The target is a putative quinol monooxygenase from Alphaproteobacteria.

Target sequence: MNANGENAGECEICLVARLVPKTGQAAALADAVLSIVDDVLQEDGCIAYIPHVAKGGTGGTGATGEVIMYEVWANQATLDAHAAGPNLGRLVIRFDELLAEPLQLEVLQRIG

Starting binder sequence: QESFIEFLAENERRARQYLEWLPEFIERAIERLDEGSPEERRERREVLRRLLARFEEVRRILEEFRRRRQ

This is the structural model for those sequences.
């Protein structure tokens, strides 16, 4: 594989998005996320779009009720289109009522 | 798609939120325009065109709200 396309592909983008609900909004946040999943899965370049709810405590990695998204996109262009697109837009316009803090993203490097 | 834009046309606050969300992604798309193969660059240009068109569409929605205020 060389950098100029010997493998003929763009690098997949793997990421985790963490959404922290306002007090009392955990269920509404989960519902709002679930409401867009099927539409997002139909977007060009969407390979994975998998919502999780953090369990919290010693067995969990976040506070109870946080939504953790695992996402895989075919390339940066399709991720950019998704990020600004109408499906995610339906969620974005509710962030001020649902989220206690800005959405947090962590881009991942696959090691397996 | 049309229903989301129609919804924004009915809600100034949410249209503003969405308009404020878009610039980060437009900037990212511009920064990456020349990266990759010729096919990848064409895809990036098309994504940028769509983002700019959407930004302008939402900007016009907000202008209409301002014009309607007396």
């Amino acid at each position: 594989m060389n950098a100029n396309g010997e493998n003929a592909g763009e690098c997949e983008i793997c990421l985790v998005a963490r959404l922290v609900p306002k007090t009392g909004q955990a269920a509404a946040l989960a519902d709002a996320v679930l409401s867009i999943v099927d539409d997002v899965l139909q977007e060009d370049g969407c390979i994975a779009y998998i919502p999780h709810v953090a369990k919290g405590g010693t067995g969990g990695t976040g506070a109870t009720g946080e939504v953790i998204m695992y996402e895989v996109w075919a390339n940066q262009a399709t991720l950019d289109a998704h990020a600004a697109g109408p499906n995610l837009g339906r969620l974005v316009i509710r962030f001020d009522e649902l989220l206690a803090e800005p959405l947090q993203l962590e881009v991942l490097q696959r090691i397996g | 798609q049309e229903s989301f834009i129609e919804f924004l046309a009915e809600n100034e606050r949410r249209a503003r939120q969405y308009l404020e969300w878009l610039p980060e992604f437009i900037e990212r798309a511009i920064e990456r325009l020349d990266e990759g193969s010729p096919e990848e660059r064409r895809e990036r240009r098309e994504v940028l065109r769509r983002l700019l068109a959407r930004f302008e569409e939402v900007r016009r929605i907000l202008e209409e709200f301002r014009r309607r205020r007396q």

All structures and outcomes below are computed by a structural model and, however plausible, have not been checked by experiment.

Problem 1. Binder Q1, in the terminal loop, grazes target P86, and binder R44, in helix 3, grazes target Q76 and A77. What does Q1D/R44N do?

Solution. Predicted affinity decreases sharply, and the starting design remains the baseline. The model cannot place the mutant reliably. Such faint contacts do not explain the loss, and neither swap can be singled out.

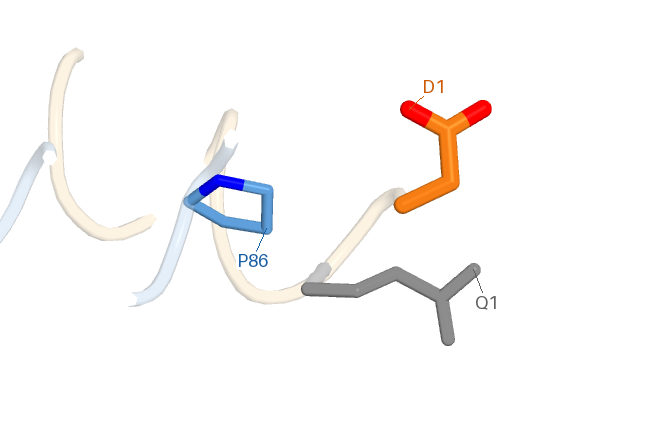
Q1D near target P86, overlaid on the baseline pose, with the old side chain gray, the new one orange and target residues blue. Only one of the repeated predictions is pictured each time, with dashes for its possible hydrogen bonds; the description keeps to bonds found in a majority of the models.

Problem 2. Binder Y18, in helix 2, hydrogen bonds to the backbone of target A84 and rests against G89. How does Y18F fare?

Solution. It ranks far lower, with no dependable binding pose. Phenylalanine keeps the ring and lacks only the hydroxyl, so that group's bond to the target backbone probably anchors the interface.

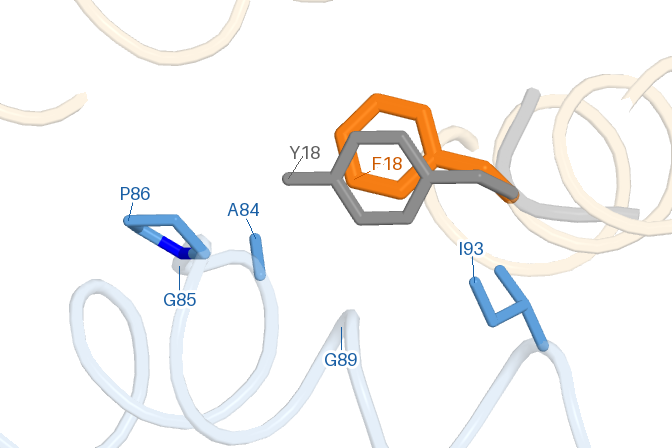
Y18F overlaid on the baseline pose, with target A84, G85 and G89.

Problem 3. In helix 1, binder F4 lies across target P86, G89, R90 and I93. In helix 2, binder R14 touches I93, hydrogen bonds to its backbone and forms a salt bridge with target E97, close to the positive R94. What follows from F4Y/R14Y?

Solution. The pair is predicted to diminish binding greatly, and the placement becomes uncertain. A hydroxyl may suit F4's largely nonpolar patch poorly, or a ring may not fit at 14; this mutant cannot tell us which.

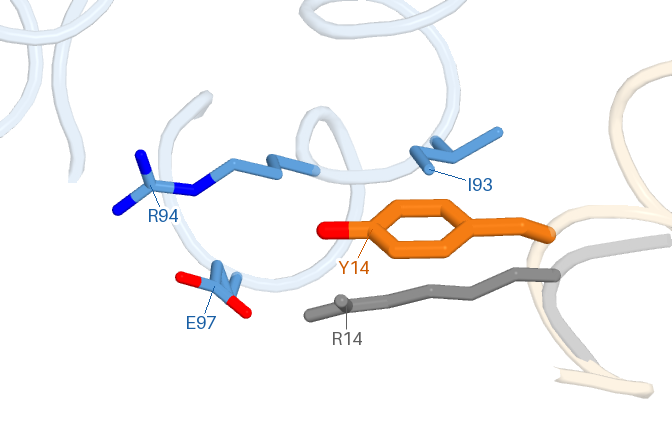
R14Y overlaid on the baseline pose, with target I93, R94 and E97.

Problem 4. Binder Q17, in helix 2, contacts target I93 and hydrogen bonds to D96, while its neighbor Y18 bonds to the target's A84 backbone. What about Q17Y/Y18R?

Solution. This mutant is far inferior by the score, and no convincing complex forms. Losing Y18 could be enough, given Y18F, though the ring at 17 may add to the damage.

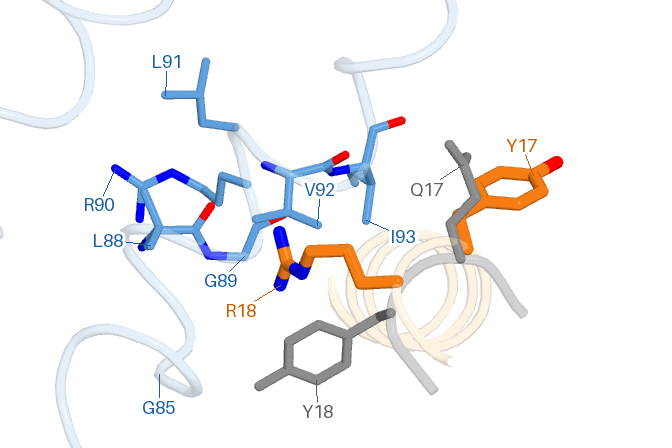
Q17Y/Y18R overlaid on the baseline pose, with target G89, V92 and I93.

Problem 5. Binder R14 contacts target I93 and sits between the attractive E97 and the repulsive R94. Binder L51, in helix 3, leans on target A84. How does R14E/L51S compare?

Solution. Predicted affinity increases, and this becomes the baseline. E14 still touches I93, without the hydrogen bond or salt bridge, and S51 only brushes A84. Binder Y18 and R54 gain hydrogen bonds to the target backbone at G85 and A84 respectively, and binder V47 reaches target D80. The salt bridges from binder R13 to target D96 and binder R28 to target D80 disappear. Relief of the repulsion with R94 may help, as may extra room near A84, but the swaps are not tested separately.

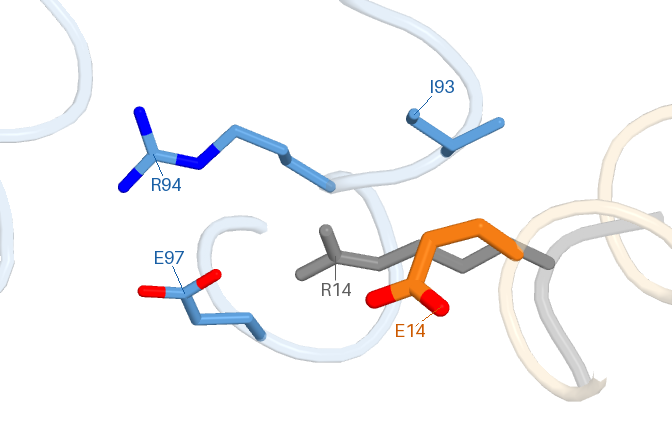
R14E beside target I93, R94 and E97.

Problem 6. In the current baseline, binder E40 of helix 3 touches the target loop at G9 and E10, bonding to the E10 backbone despite their matching charges. What does E40H change?

Solution. The rank is essentially unchanged, so the baseline stays. H40 touches and hydrogen bonds to E10 without the charge conflict, while binder E43 loses its bond to target N75. Gain and loss may cancel.

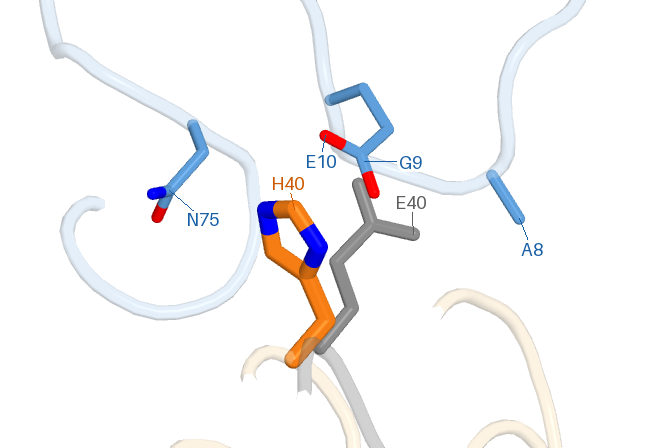
E40H with target G9, E10 and N75.

Problem 7. Binder Q17 contacts target I93 and bonds to D96, and binder Y18 now bonds to the target backbone at A84 and G85. How does Q17S/Y18H perform?

Solution. It ranks much lower and has no trustworthy pose. Histidine can donate a hydrogen bond but probably lacks tyrosine's reach. Serine also shortens position 17, so the blame cannot be divided.

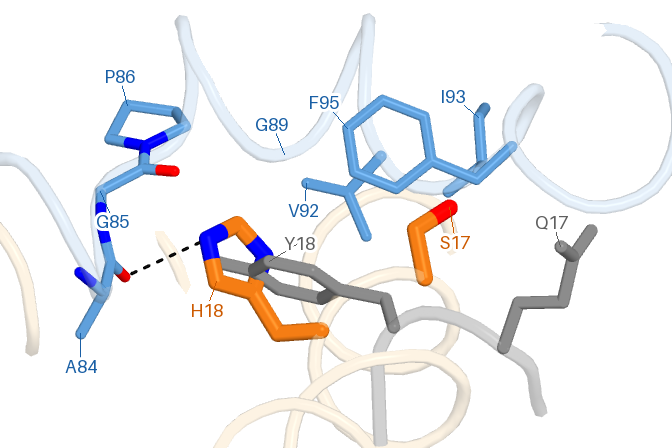
Q17S/Y18H with target A84, G85, G89 and I93.

Problem 8. Binder F25, in helix 2, rests on target A83. What is the effect of F25V?

Solution. The swap is predicted to boost binding and joins the baseline. V25 touches both A83 and A84, and binder R44 settles against target A77, although binder Y18 loses its bond to G85. Alanines offer a shallow surface, which a compact side chain probably fits more closely than a large ring.

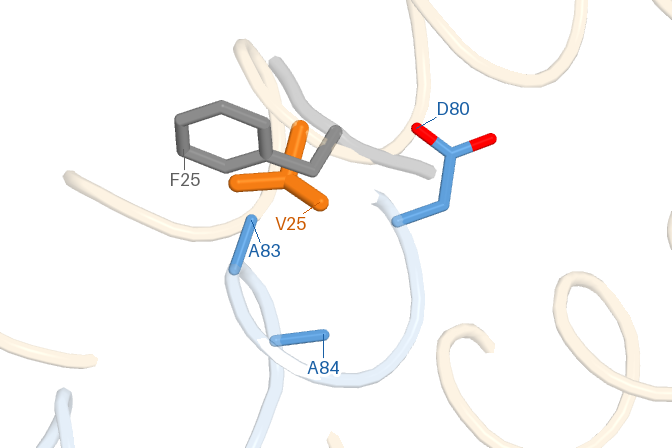
F25V with target D80, A83 and A84.

Problem 9. Binder E14 lies against target I93. What happens with E14Y?

Solution. Predicted affinity decreases steeply, and the binder has no well-defined placement. Arginine and glutamate both fit here, so the likely trouble is the bulky, rigid ring. Tyrosine at 14 may likewise have been enough to undo F4Y/R14Y.

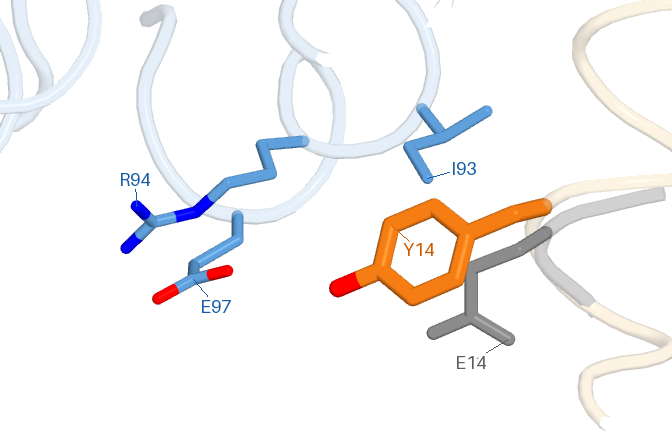
E14Y overlaid on the baseline pose, with target I93, R94 and E97.

Problem 10. Binder L22, in helix 2, contacts target A84. Where does L22I rank?

Solution. It ranks lower than the baseline. I22 makes no consistent contact with the target. Isoleucine is as hydrophobic as leucine but branches nearer the backbone, which probably keeps it from meeting A84.

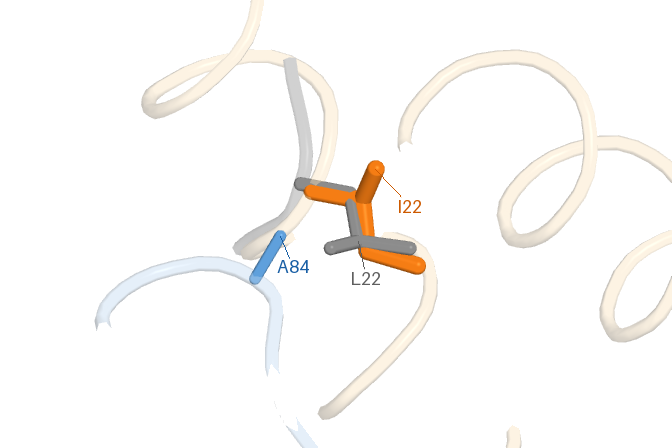
L22I beside target A84.

Problem 11. Binder W21, in helix 2, hydrogen bonds to the backbone of target A83 and covers L88, V92 and F95. Binder R44 touches target A77. What does W21F/R44Y do?

Solution. The mutant is greatly inferior by the score. F21 retains only V92, while Y44 touches Q76 and A77. Phenylalanine lacks both the breadth of tryptophan and its ring NH, making W21F the likelier cause, although it is not isolated.

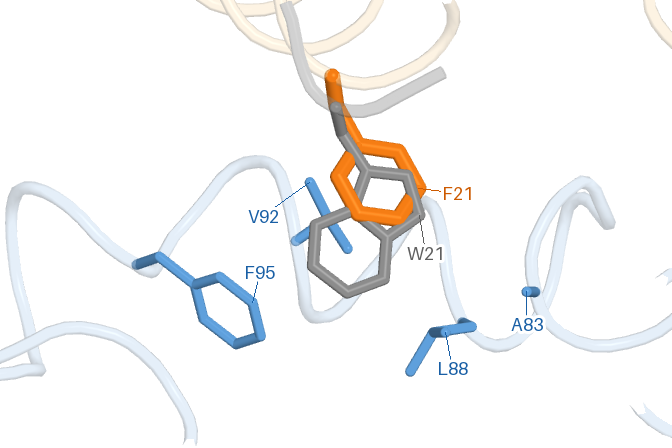
W21F with target A83, L88, V92 and F95.

Problem 12. In helix 3, binder R44 touches target A77, and binder R54 bonds to the target's A84 backbone. How does R44L/R54I fare?

Solution. Predicted affinity holds about level, and neither swap is kept. L44 skims A77 and D80, I54 skims A84, and binder Q17 loses its hydrogen bond to target D96. Neither arginine appears essential, unless the swaps offset each other.

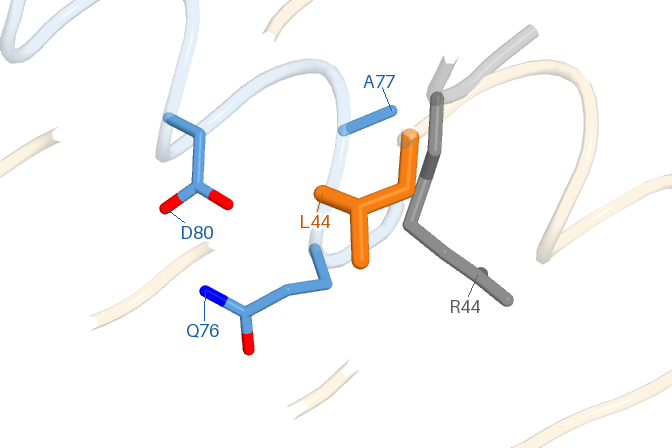
R44L with target Q76, A77 and D80.

Problem 13. Binder F4 covers target P86, G89, R90 and I93, and binder E40 touches the similarly charged target E10. What comes of F4E/E40Y?

Solution. Binding is predicted to diminish severely, with no reliable pose. Position 40 has already accepted histidine, so suspicion falls mainly on F4E, which puts a charge where a ring covered nonpolar surface. Y40 could still contribute.

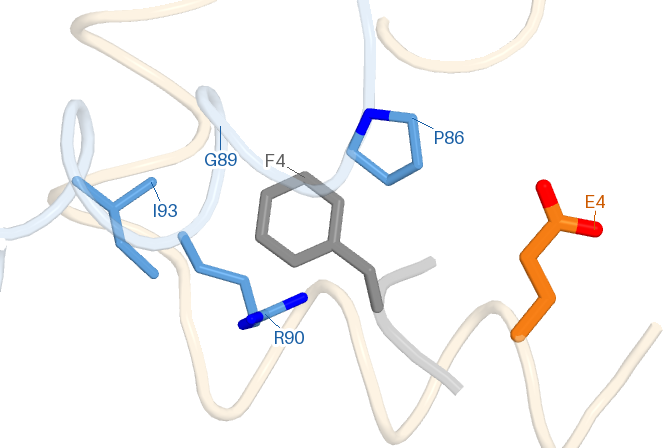
F4E overlaid on the baseline pose, with target P86, G89, R90 and I93.

Problem 14. In helix 3, binder E43 sits near the negative target E10, and binder R50 makes faint contact with target A81. How does E43S/R50Y compare?

Solution. The baseline is superior by the score. S43 just reaches A77, Y50 rests on A84, and binder R44 loses contact with A77. Removing a repulsion and adding a ring contact might be expected to help, so the contacts do not readily explain this result.

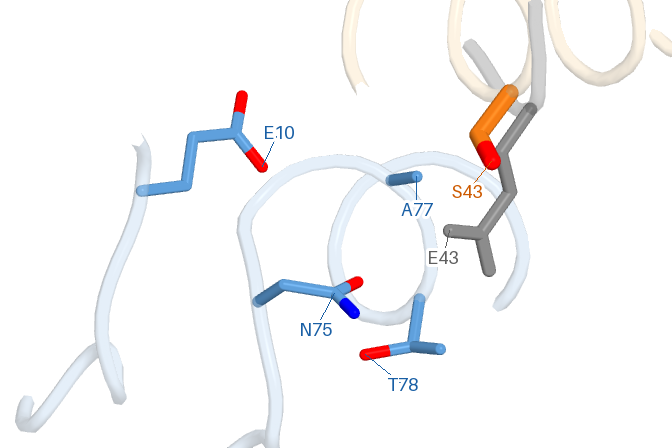
E43S with target E10, N75 and A77.

Problem 15. Binder Q1 now rests on target P86, and binder A29, in helix 2, hardly reaches target D80. What does Q1D/A29I do?

Solution. Predicted affinity increases, and both swaps enter the baseline. I29 sits against D80, while D1 only grazes P86. Binder Q17 gains a hydrogen bond to the target's I93 backbone, and binder R44 leaves A77. The larger isoleucine plausibly fills a gap, though its share is not isolated. Since D1 is tolerated here, R44N becomes the stronger suspect in the first mutant.

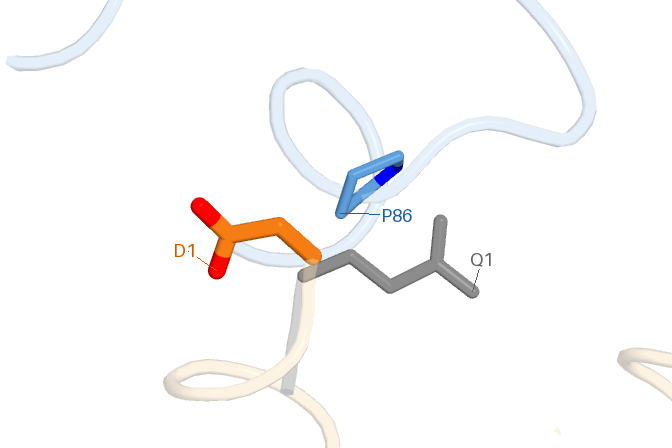
Q1D beside target P86.

Problem 16. Binder R32, in helix 2, contacts target Q76, and binder E43 hydrogen bonds to target N75 near E10. What is the outcome of R32K/E43P?

Solution. The mutant ranks far lower. Neither new residue stays in contact with the target, and the binder shifts. Binder Q17 and W21 lose their bonds to the target backbone, and binder V47 leaves target A77. Proline probably distorts helix 3, which could explain such distant losses, but K32 may also matter.

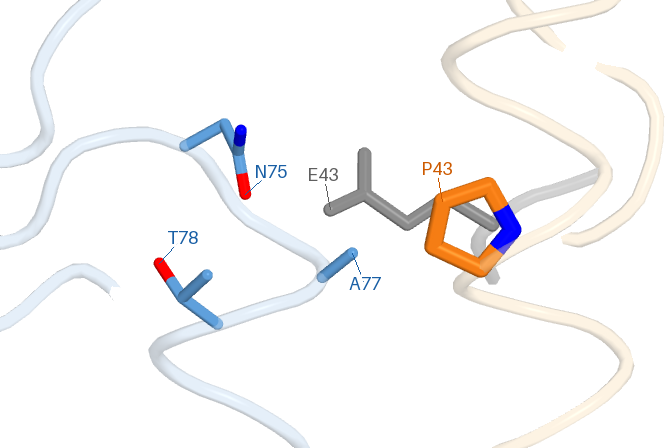
E43P with target N75, A77 and T78.

Problem 17. Binder E14 touches target I93, and binder Q17 contacts I93 and D96 while bonding to the I93 backbone. How does E14M/Q17Y perform?

Solution. It is predicted to diminish binding. M14 still touches I93, but Y17 keeps only D96. Gains elsewhere do not compensate: binder L8 meets I93, binder R13 forms a salt bridge with D96, and binder Y18 bonds to target G85. Losing glutamine's grip on I93 may be the cost, though M14 also gives up a negative charge near target R94.

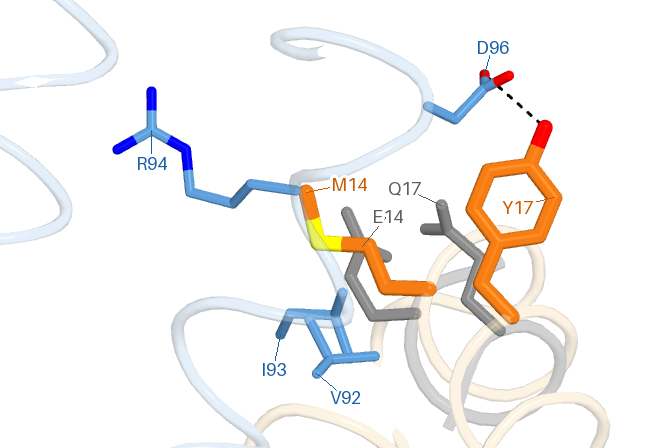
E14M/Q17Y with target I93, R94 and D96.

Problem 18. Binder F7, in helix 1, lies against target I93. What does F7H change?

Solution. The mutant ranks about level with the baseline and is not adopted. H7 only brushes I93, and binder Q17 loses its bond to the I93 backbone. Neither interaction seems decisive, perhaps because other binder residues still cover I93.

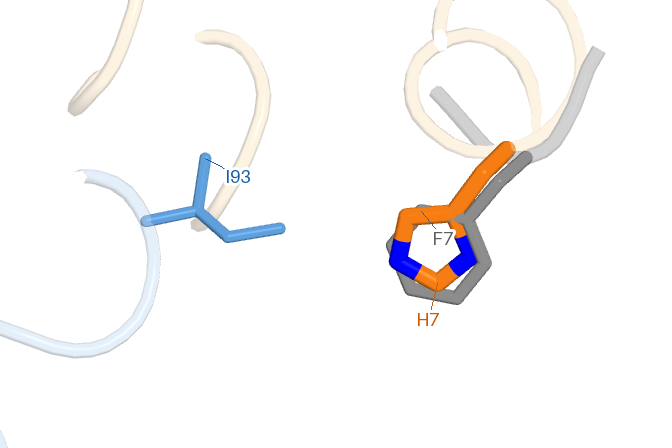
F7H beside target I93.

The best design overall carries Q1D/R14E/F25V/A29I/L51S. It ranks far higher than the start, and its interface is predicted with confidence.

Final binder sequence: DESFIEFLAENEREARQYLEWLPEVIERIIERLDEGSPEERRERREVLRRSLARFEEVRRILEEFRRRRQ

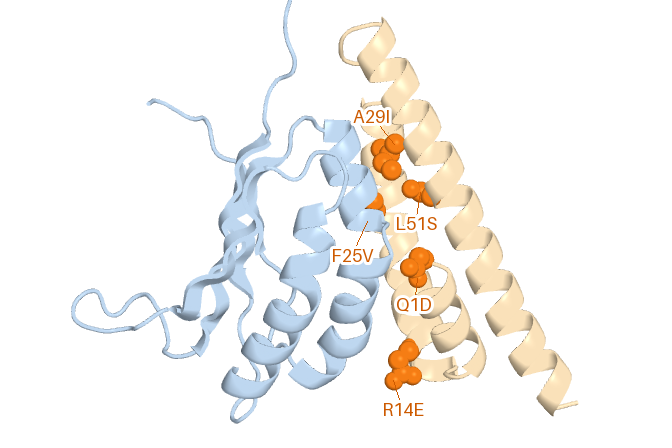
The final complex, with the target pale blue, the binder pale orange and side chains that differ from the start as orange spheres.

The predictions favor a binder that covers the target's helical surface from A77 to D96 and hydrogen bonds to its exposed backbone. The clearest requirement is tyrosine at binder position 18, with its hydroxyl reaching target A84. Tryptophan at 21, bonding to A83 and covering V92 and F95, and phenylalanine at 4, spanning P86 to I93, also look important, though both are changed only in paired swaps.

Against the target's alanines, shape appears to count for more than bulk: binder position 22 prefers leucine to isoleucine, and 25 prefers valine to phenylalanine. Near target I93, the predictions favor a flexible side chain at 14, glutamate in the best design, and glutamine at 17. Isoleucine at 29 and serine at 51 each arrive in a favorable pair, while positions 7, 40 and 54 seem more forgiving.

The changes to avoid are replacing binder Y18, putting tyrosine at 14 and, on less direct evidence, shrinking W21, making position 4 polar, or placing asparagine at 44 or proline at 43 in helix 3.